Substitutions in a nanobody against GrlR

The target was GrlR, a type III secretion system negative regulator from Nitrobacteraceae.

Target sequence: MLQNGLYSIAFNAGLGGSGGAGVVVLCDGVLLGGDSSLLYKGAYSQRDGKFEATVRTSRHANEIPSLFGLDEATLSFAGTIIRGDARGFGASPQVPDIRLEVHLKFRAPI

Starting nanobody, numbered sequentially: EVQLVESGGGVVQPGGSLRLSCVASRILDDDSNFAWYRQTPGNQRDWLATILGDSITSYADSVKGRFTVSRDNAKNTVYLQMNSLRPEDTALYYCRDRRYDYWGQGTLVTVSS

In silico complex, binder last:
Amino acid sequence: MLQNGLYSIAFNAGLGGSGGAGVVVLCDGVLLGGDSSLLYKGAYSQRDGKFEATVRTSRHANEIPSLFGLDEATLSFAGTIIRGDARGFGASPQVPDIRLEVHLKFRAPI
Amino acid sequence: EVQLVESGGGVVQPGGSLRLSCVASRILDDDSNFAWYRQTPGNQRDWLATILGDSITSYADSVKGRFTVSRDNAKNTVYLQMNSLRPEDTALYYCRDRRYDYWGQGTLVTVSS
């Protein structure tokens, strides 16, 4: 089960894409966080050891390349919860050929 | 101060439906973050559903597939559509504005035969 709390995330765009890292807070179905270039604002649900999320990204820093080269994107994630951590995959209609692999690790309770 | 007014509660039979409304005293935008909770006597408020902006939503496992959160920007109103109601859904239902951490007074839902 995903507890309310702070998570670190690691992500990788497959097929020779770049990797990256960021942080998110999960709280009562809301996901908020960011990395060096993007804010993350979204919502998540969980059931039977699985999670799903919709995350909107927007740029907060203009000099740092974003993961997909987009100022804004909406991504859909689905995956598996493993002992309070999670791993899964995400995609966006705006970048249809890229599948984002993500790993969430619980760092601190709220 | 933002005010939230919930309405739409009442008495309904098992299997029935209700739509709750939460009218906000402010204009809603893409960063608006609202949630529905419920509370039974002697218990903490339980989170049920979240809406961020007008379309990014999530649900607690206990209500997923039965409850739907939505909003109407023209009316500054957030809705909770509750279908397939069960006796265990009997509670006081609260709307929460998570931007400013305001709560409404609550609206009572009773599901009984």

Every structure and binding outcome here was computed, not measured.

Trial 1. T50S+Y59F altered the binder's CDR2, where Thr50 packed on target Val30 and hydrogen-bonded to target Asp28's backbone, and Tyr59's backbone bonded to target Ser45. With these substitutions, the binder was predicted to grip the target worse, so the starting design remained the incumbent, the best so far. Ser50 kept its bond but lost the packing, plausibly for lack of a methyl group, while Phe59 only grazed Ser45. Either could have been responsible.

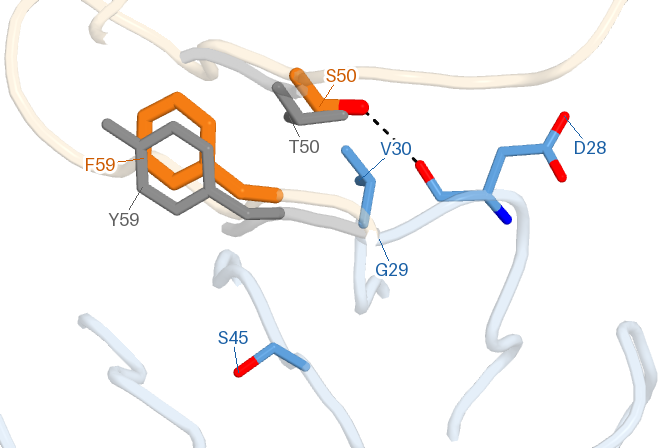
T50S+Y59F beside target Asp28, Gly29, Val30 and Ser45, with old side chains gray, new ones orange and target residues blue. The close-ups each come from a single predicted structure, whose polar contacts are dashed; only those that persist from model to model count as bonds in the text.

Trial 2. T57I+S58Y replaced CDR2's Thr57, which brushed target Ala43, and Ser58, which bonded to the backbones of target Gly29 and Tyr44 and packed on both and on Ala43. For this pair, predicted binding was far lower. No reliable pose emerged, perhaps because tyrosine overfilled the serine's close-fitting site.

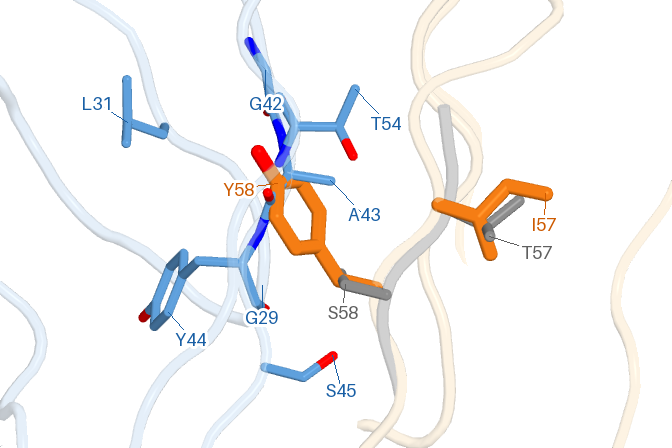
S58Y+T57I overlaid on the earlier pose, near target Gly29, Ala43 and Tyr44.

Trial 3. Y59W+R98I changed Tyr59, with its bond to target Ser45, and CDR3's Arg98, which packed on target Val30 and bonded to the backbones of target Cys27 and Asp28. With both in place, predicted binding fell sharply. Trp59 preserved the backbone bond, whereas Ile98 made no hydrogen bonds and scarcely reached Val30. That made the short, branched isoleucine the likelier cause.

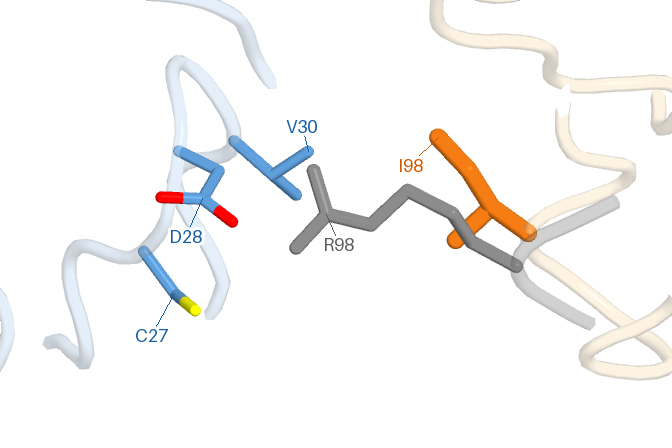
R98I beside target Cys27, Asp28 and Val30.

Trial 4. D30E+I56T replaced CDR1's Asp30, whose backbone bonded to target Arg56, and CDR2's Ile56, which packed on target Gly42, Ala43 and Thr54. The pair greatly weakened predicted binding. The complex could not be modelled confidently; threonine may have offered those target strands too little nonpolar surface.

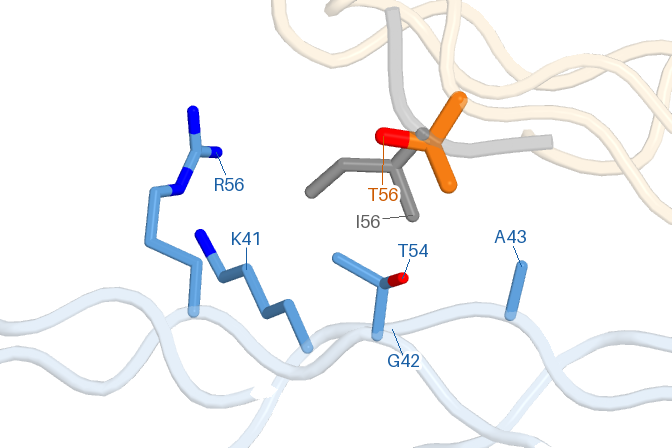
I56T near target Gly42, Ala43, Thr54 and Arg56.

Trial 5. D31E+L52Y+T57W lengthened CDR1's Asp31, salt-bridged to target Lys41 and Arg56, and enlarged CDR2's Leu52, packed on target Lys41 and Gly42, along with the peripheral Thr57. The variant was predicted to bind much less strongly than the incumbent. It had no dependable pose, leaving open whether aromatic bulk or the longer acid was responsible.

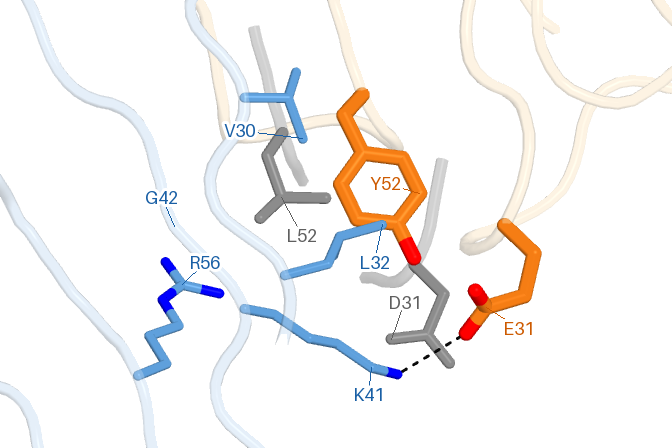
L52Y+D31E near target Lys41, Gly42 and Arg56.

Trial 6. L52W+T57W put tryptophans where the binder had packed on target Lys41 and Gly42 and skimmed Ala43. With them, the modelled grip was far worse. Placement was again uncertain. Crowding was plausible, although the shared T57W prevented either this trial or the previous one from isolating position 52.

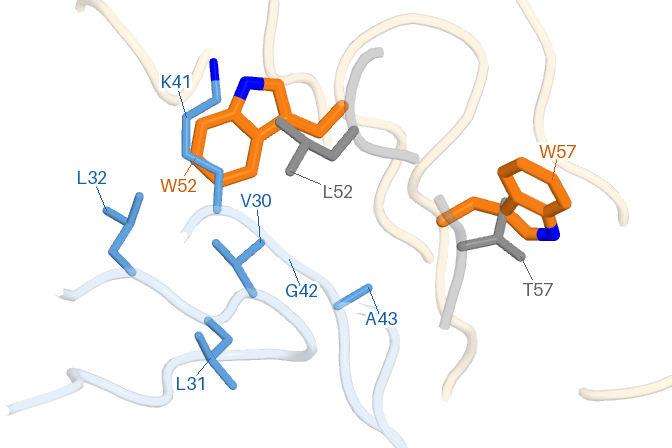
L52W+T57W near target Lys41, Gly42 and Ala43.

Trial 7. L52Q+S58A+Y59S changed the binder's Leu52, against target Lys41 and Gly42, and Ser58 and Tyr59, which together bonded to target Gly29, Tyr44 and Ser45. For this combination, computed binding was much lower. Gln52 retained the packing, but Ala58, lacking a hydroxyl, lost both hydrogen bonds, and Ser59 lost its own. Those missing bonds probably contributed.

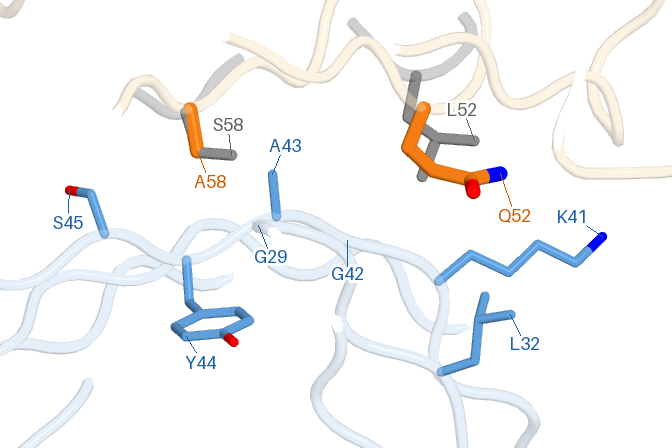
S58A+L52Q near target Gly29, Lys41, Gly42 and Tyr44.

Trial 8. T57S+S58P replaced the binder's Thr57, at the edge of target Ala43, and Ser58, bonded to target Gly29 and Tyr44. With these in place, predicted binding dropped steeply. No trustworthy pose resulted. Proline has neither a hydroxyl nor a backbone NH and could have distorted the binder's strand.

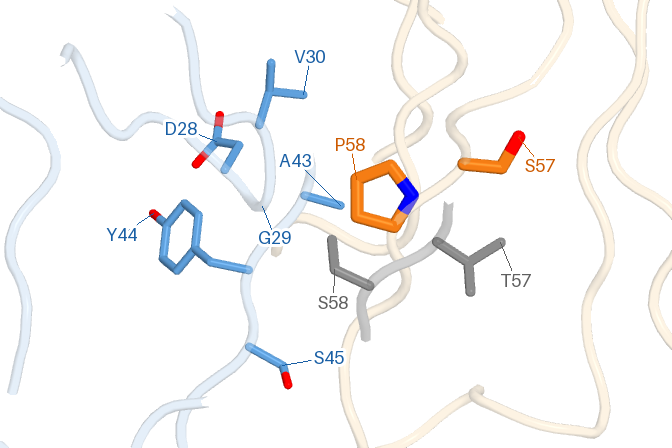
S58P+T57S near target Gly29, Ala43 and Tyr44.

Trial 9. I56L+T57K exchanged the binder's Ile56, lying on target Gly42, Ala43 and Thr54, and its lightly engaged neighbor Thr57. The pair improved predicted binding and was carried forward. Leu56 packed on target Thr54 and Arg56, while Lys57 stayed marginal. Leucine's more distant branch point may have suited that surface, but the contacts did not fully explain the gain: the binder's Asp30 and Asp31 lost their links to target Arg56.

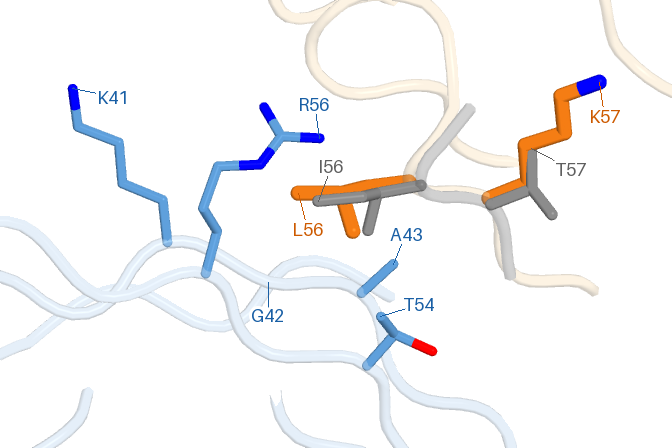
I56L+T57K near target Ala43, Thr54 and Arg56.

Trial 10. D31E+L56H altered the binder's Asp31, now salt-bridged only to target Lys41, and Leu56, on target Thr54 and Arg56. This variant was expected to bind far less strongly than the incumbent. Its pose was unresolved. A polar ring may have replaced leucine poorly, though D31E had also appeared in an earlier large loss.

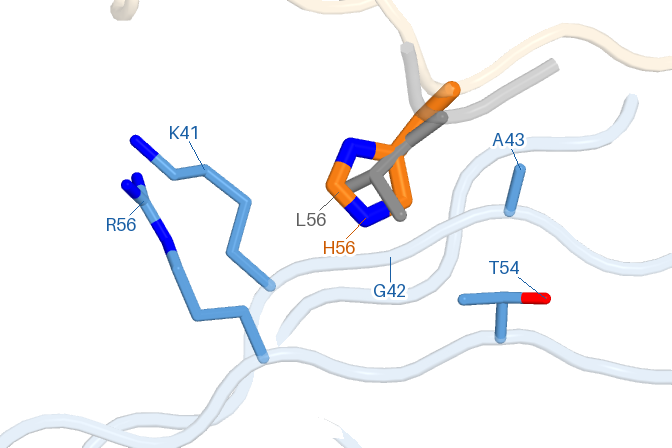
L56H near target Lys41, Thr54 and Arg56.

Trial 11. L52R+L56F+S58H enlarged three CDR2 residues: Leu52, then on target Val30 and Lys41; Leu56, on target Thr54 and Arg56; and Ser58, bonded to target Gly29 and Tyr44. With these, the predicted grip was much worse. No convincing pose was found. Added bulk and a positive charge beside target Lys41 were both plausible causes.

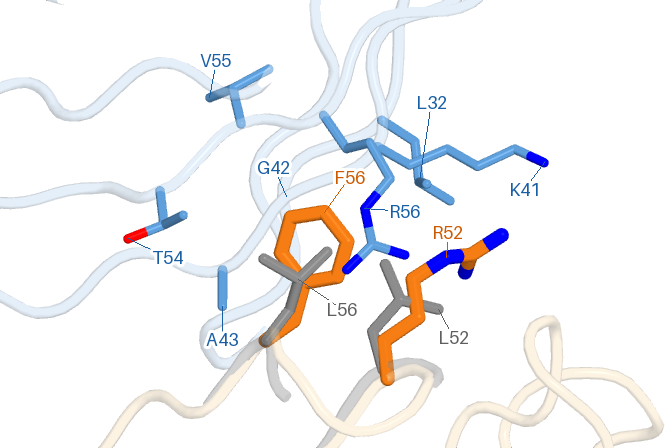
L52R+L56F overlaid on the earlier pose, near target Lys41, Thr54 and Arg56.

Trial 12. S58I+R98G removed the binder's Ser58 hydroxyl near target Gly29 and Tyr44, and the Arg98 side chain near target Asp28 and Val30. For this pair, predicted binding was far lower. The binder could not be placed with confidence; isoleucine may have crowded one site while glycine left the other empty.

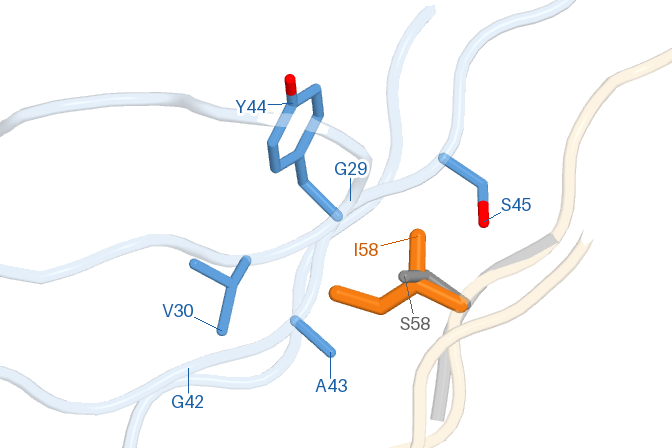
S58I overlaid on the earlier pose, near target Gly29, Ala43 and Tyr44.

Trial 13. N33I+Y59W replaced CDR1's Asn33, which hardly contacted target Val30, and CDR2's Tyr59, backbone-bonded to target Ser45. With both in place, predicted binding rose, making this the incumbent. Ile33 packed on Val30 and Trp59 kept the bond, while binder Arg98 loosened its hold on Asp28 and Val30. A nonpolar partner for valine was the likeliest benefit, though it was not tested alone.

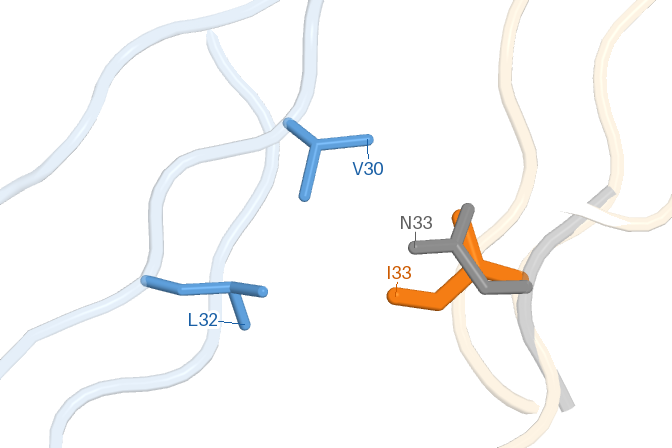
N33I beside target Val30 and Leu32.

Trial 14. D54N+R98M+R99N neutralized CDR2's Asp54 and CDR3's Arg99, neither in steady contact, and Arg98, now only skirting target Cys27, Asp28 and Val30. The combination improved predicted binding and was kept. Met98 packed on Val30, and binder Arg96 gained a salt bridge to target Asp28. Flexible, nonpolar methionine may have reached Val30 better than isoleucine had, but credit could not be divided.

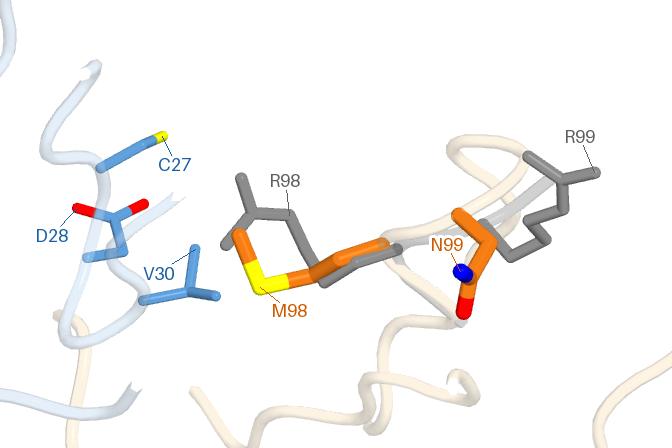
R98M+R99N near target Cys27, Asp28 and Val30.

Trial 15. I33F+S58I changed the binder's Ile33, packed on target Val30 and Leu32, and Ser58, still bonded to target Gly29 and Tyr44. The variant was predicted to bind much less strongly than the incumbent. It docked differently, with Phe33 on target Phe89 and Ala91, and Ile58 on target Ala91, Ser92 and Pro93. The original site apparently could not accommodate the pair.

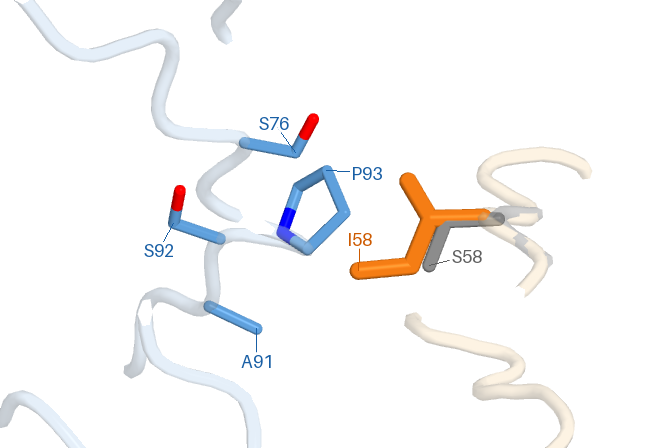
S58I near target Ala91, Ser92 and Pro93, with the old binder overlaid on the new pose.

Trial 16. I33Y+L56E introduced polar groups where the binder's Ile33 met target Val30 and Leu32 and its Leu56 met target Thr54 and Arg56. With them, the computed grip was worse. Both retained their packing; Tyr33 added bonds to the backbones of target Leu31 and Gly42, and Glu56 formed a salt bridge with Arg56. Binder Ser58 stopped packing on target Gly29. The contacts did not readily explain the decline, though stripping water from polar groups can cost more than their bonds repay.

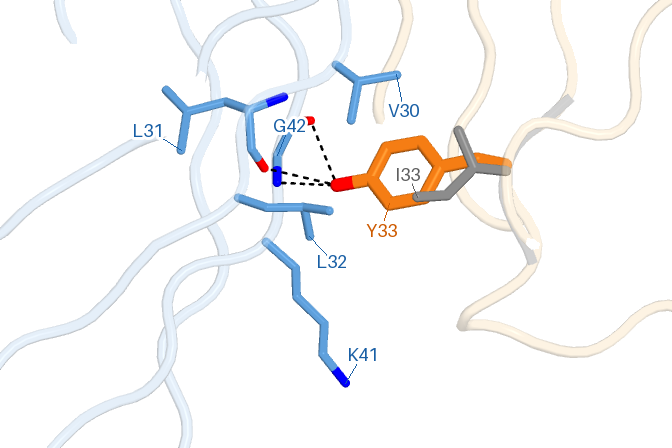
I33Y near target Val30, Leu31, Leu32 and Gly42.

Trial 17. L52Q+R96G replaced the binder's Leu52, on target Lys41 and Gly42, and CDR3's Arg96, salt-bridged to target Asp28. For this pair, predicted binding was far lower. The pose shifted: Gln52 bonded to target Ala43's backbone, Gly96 made no lasting contact, and binder Asp31 and Ile33 left target Lys41 and Val30, respectively. Losing the Asp28 anchor may have allowed the slide, though glutamine could also have driven it.

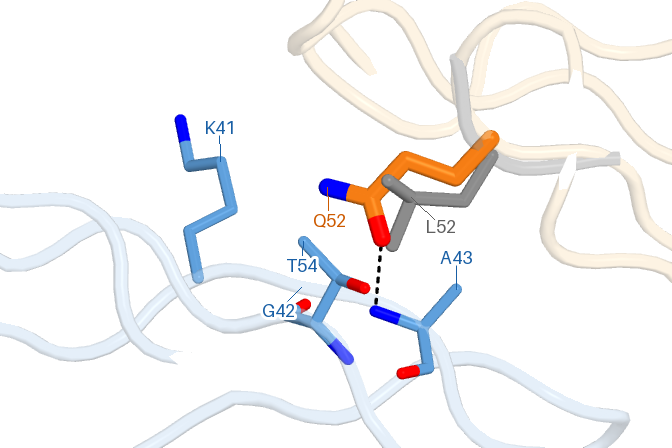
L52Q near target Gly42, Ala43 and Thr54, with the old binder overlaid on the new pose.

The best design came from trial 14 and carried N33I+D54N+I56L+T57K+Y59W+R98M+R99N. It had a confidently modelled interface and was predicted to bind far better than the start.

Final sequence: EVQLVESGGGVVQPGGSLRLSCVASRILDDDSIFAWYRQTPGNQRDWLATILGNSLKSWADSVKGRFTVSRDNAKNTVYLQMNSLRPEDTALYYCRDMNYDYWGQGTLVTVSS

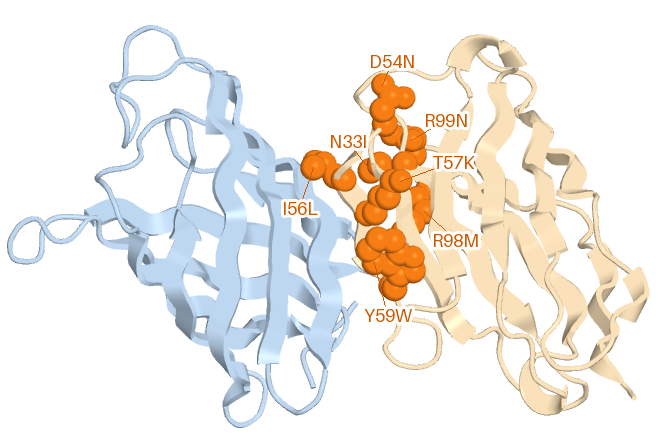
The final complex, with target pale blue, binder pale orange and side chains differing from the start as orange spheres.

The predictions favored nonpolar, non-aromatic binder side chains over the target's strands: Ile33 and Met98 on target Val30, Leu52 on target Lys41 and Gly42, and Leu56 on target Thr54 and Arg56. They also favored a small hydroxyl at binder position 58, where serine bonded to the target backbone at Gly29 and Tyr44. Binder Trp59 held target Ser45 through its backbone.

Polar and charged partners completed the favored interface. Target Asp28 was held by binder Arg96, Thr50 and the framework's Tyr37 and Trp47. Binder Asp31 paired with target Lys41 and Arg56, and binder Asp61 with target Arg47.

The predictions argued against replacing the binder's Ser58 or Leu52, lengthening Asp31, stripping Arg96 or Arg98 to glycine, or placing aromatic or polar residues at 33 and 56. Because substitutions always came in groups, each of these preferences remained an inference.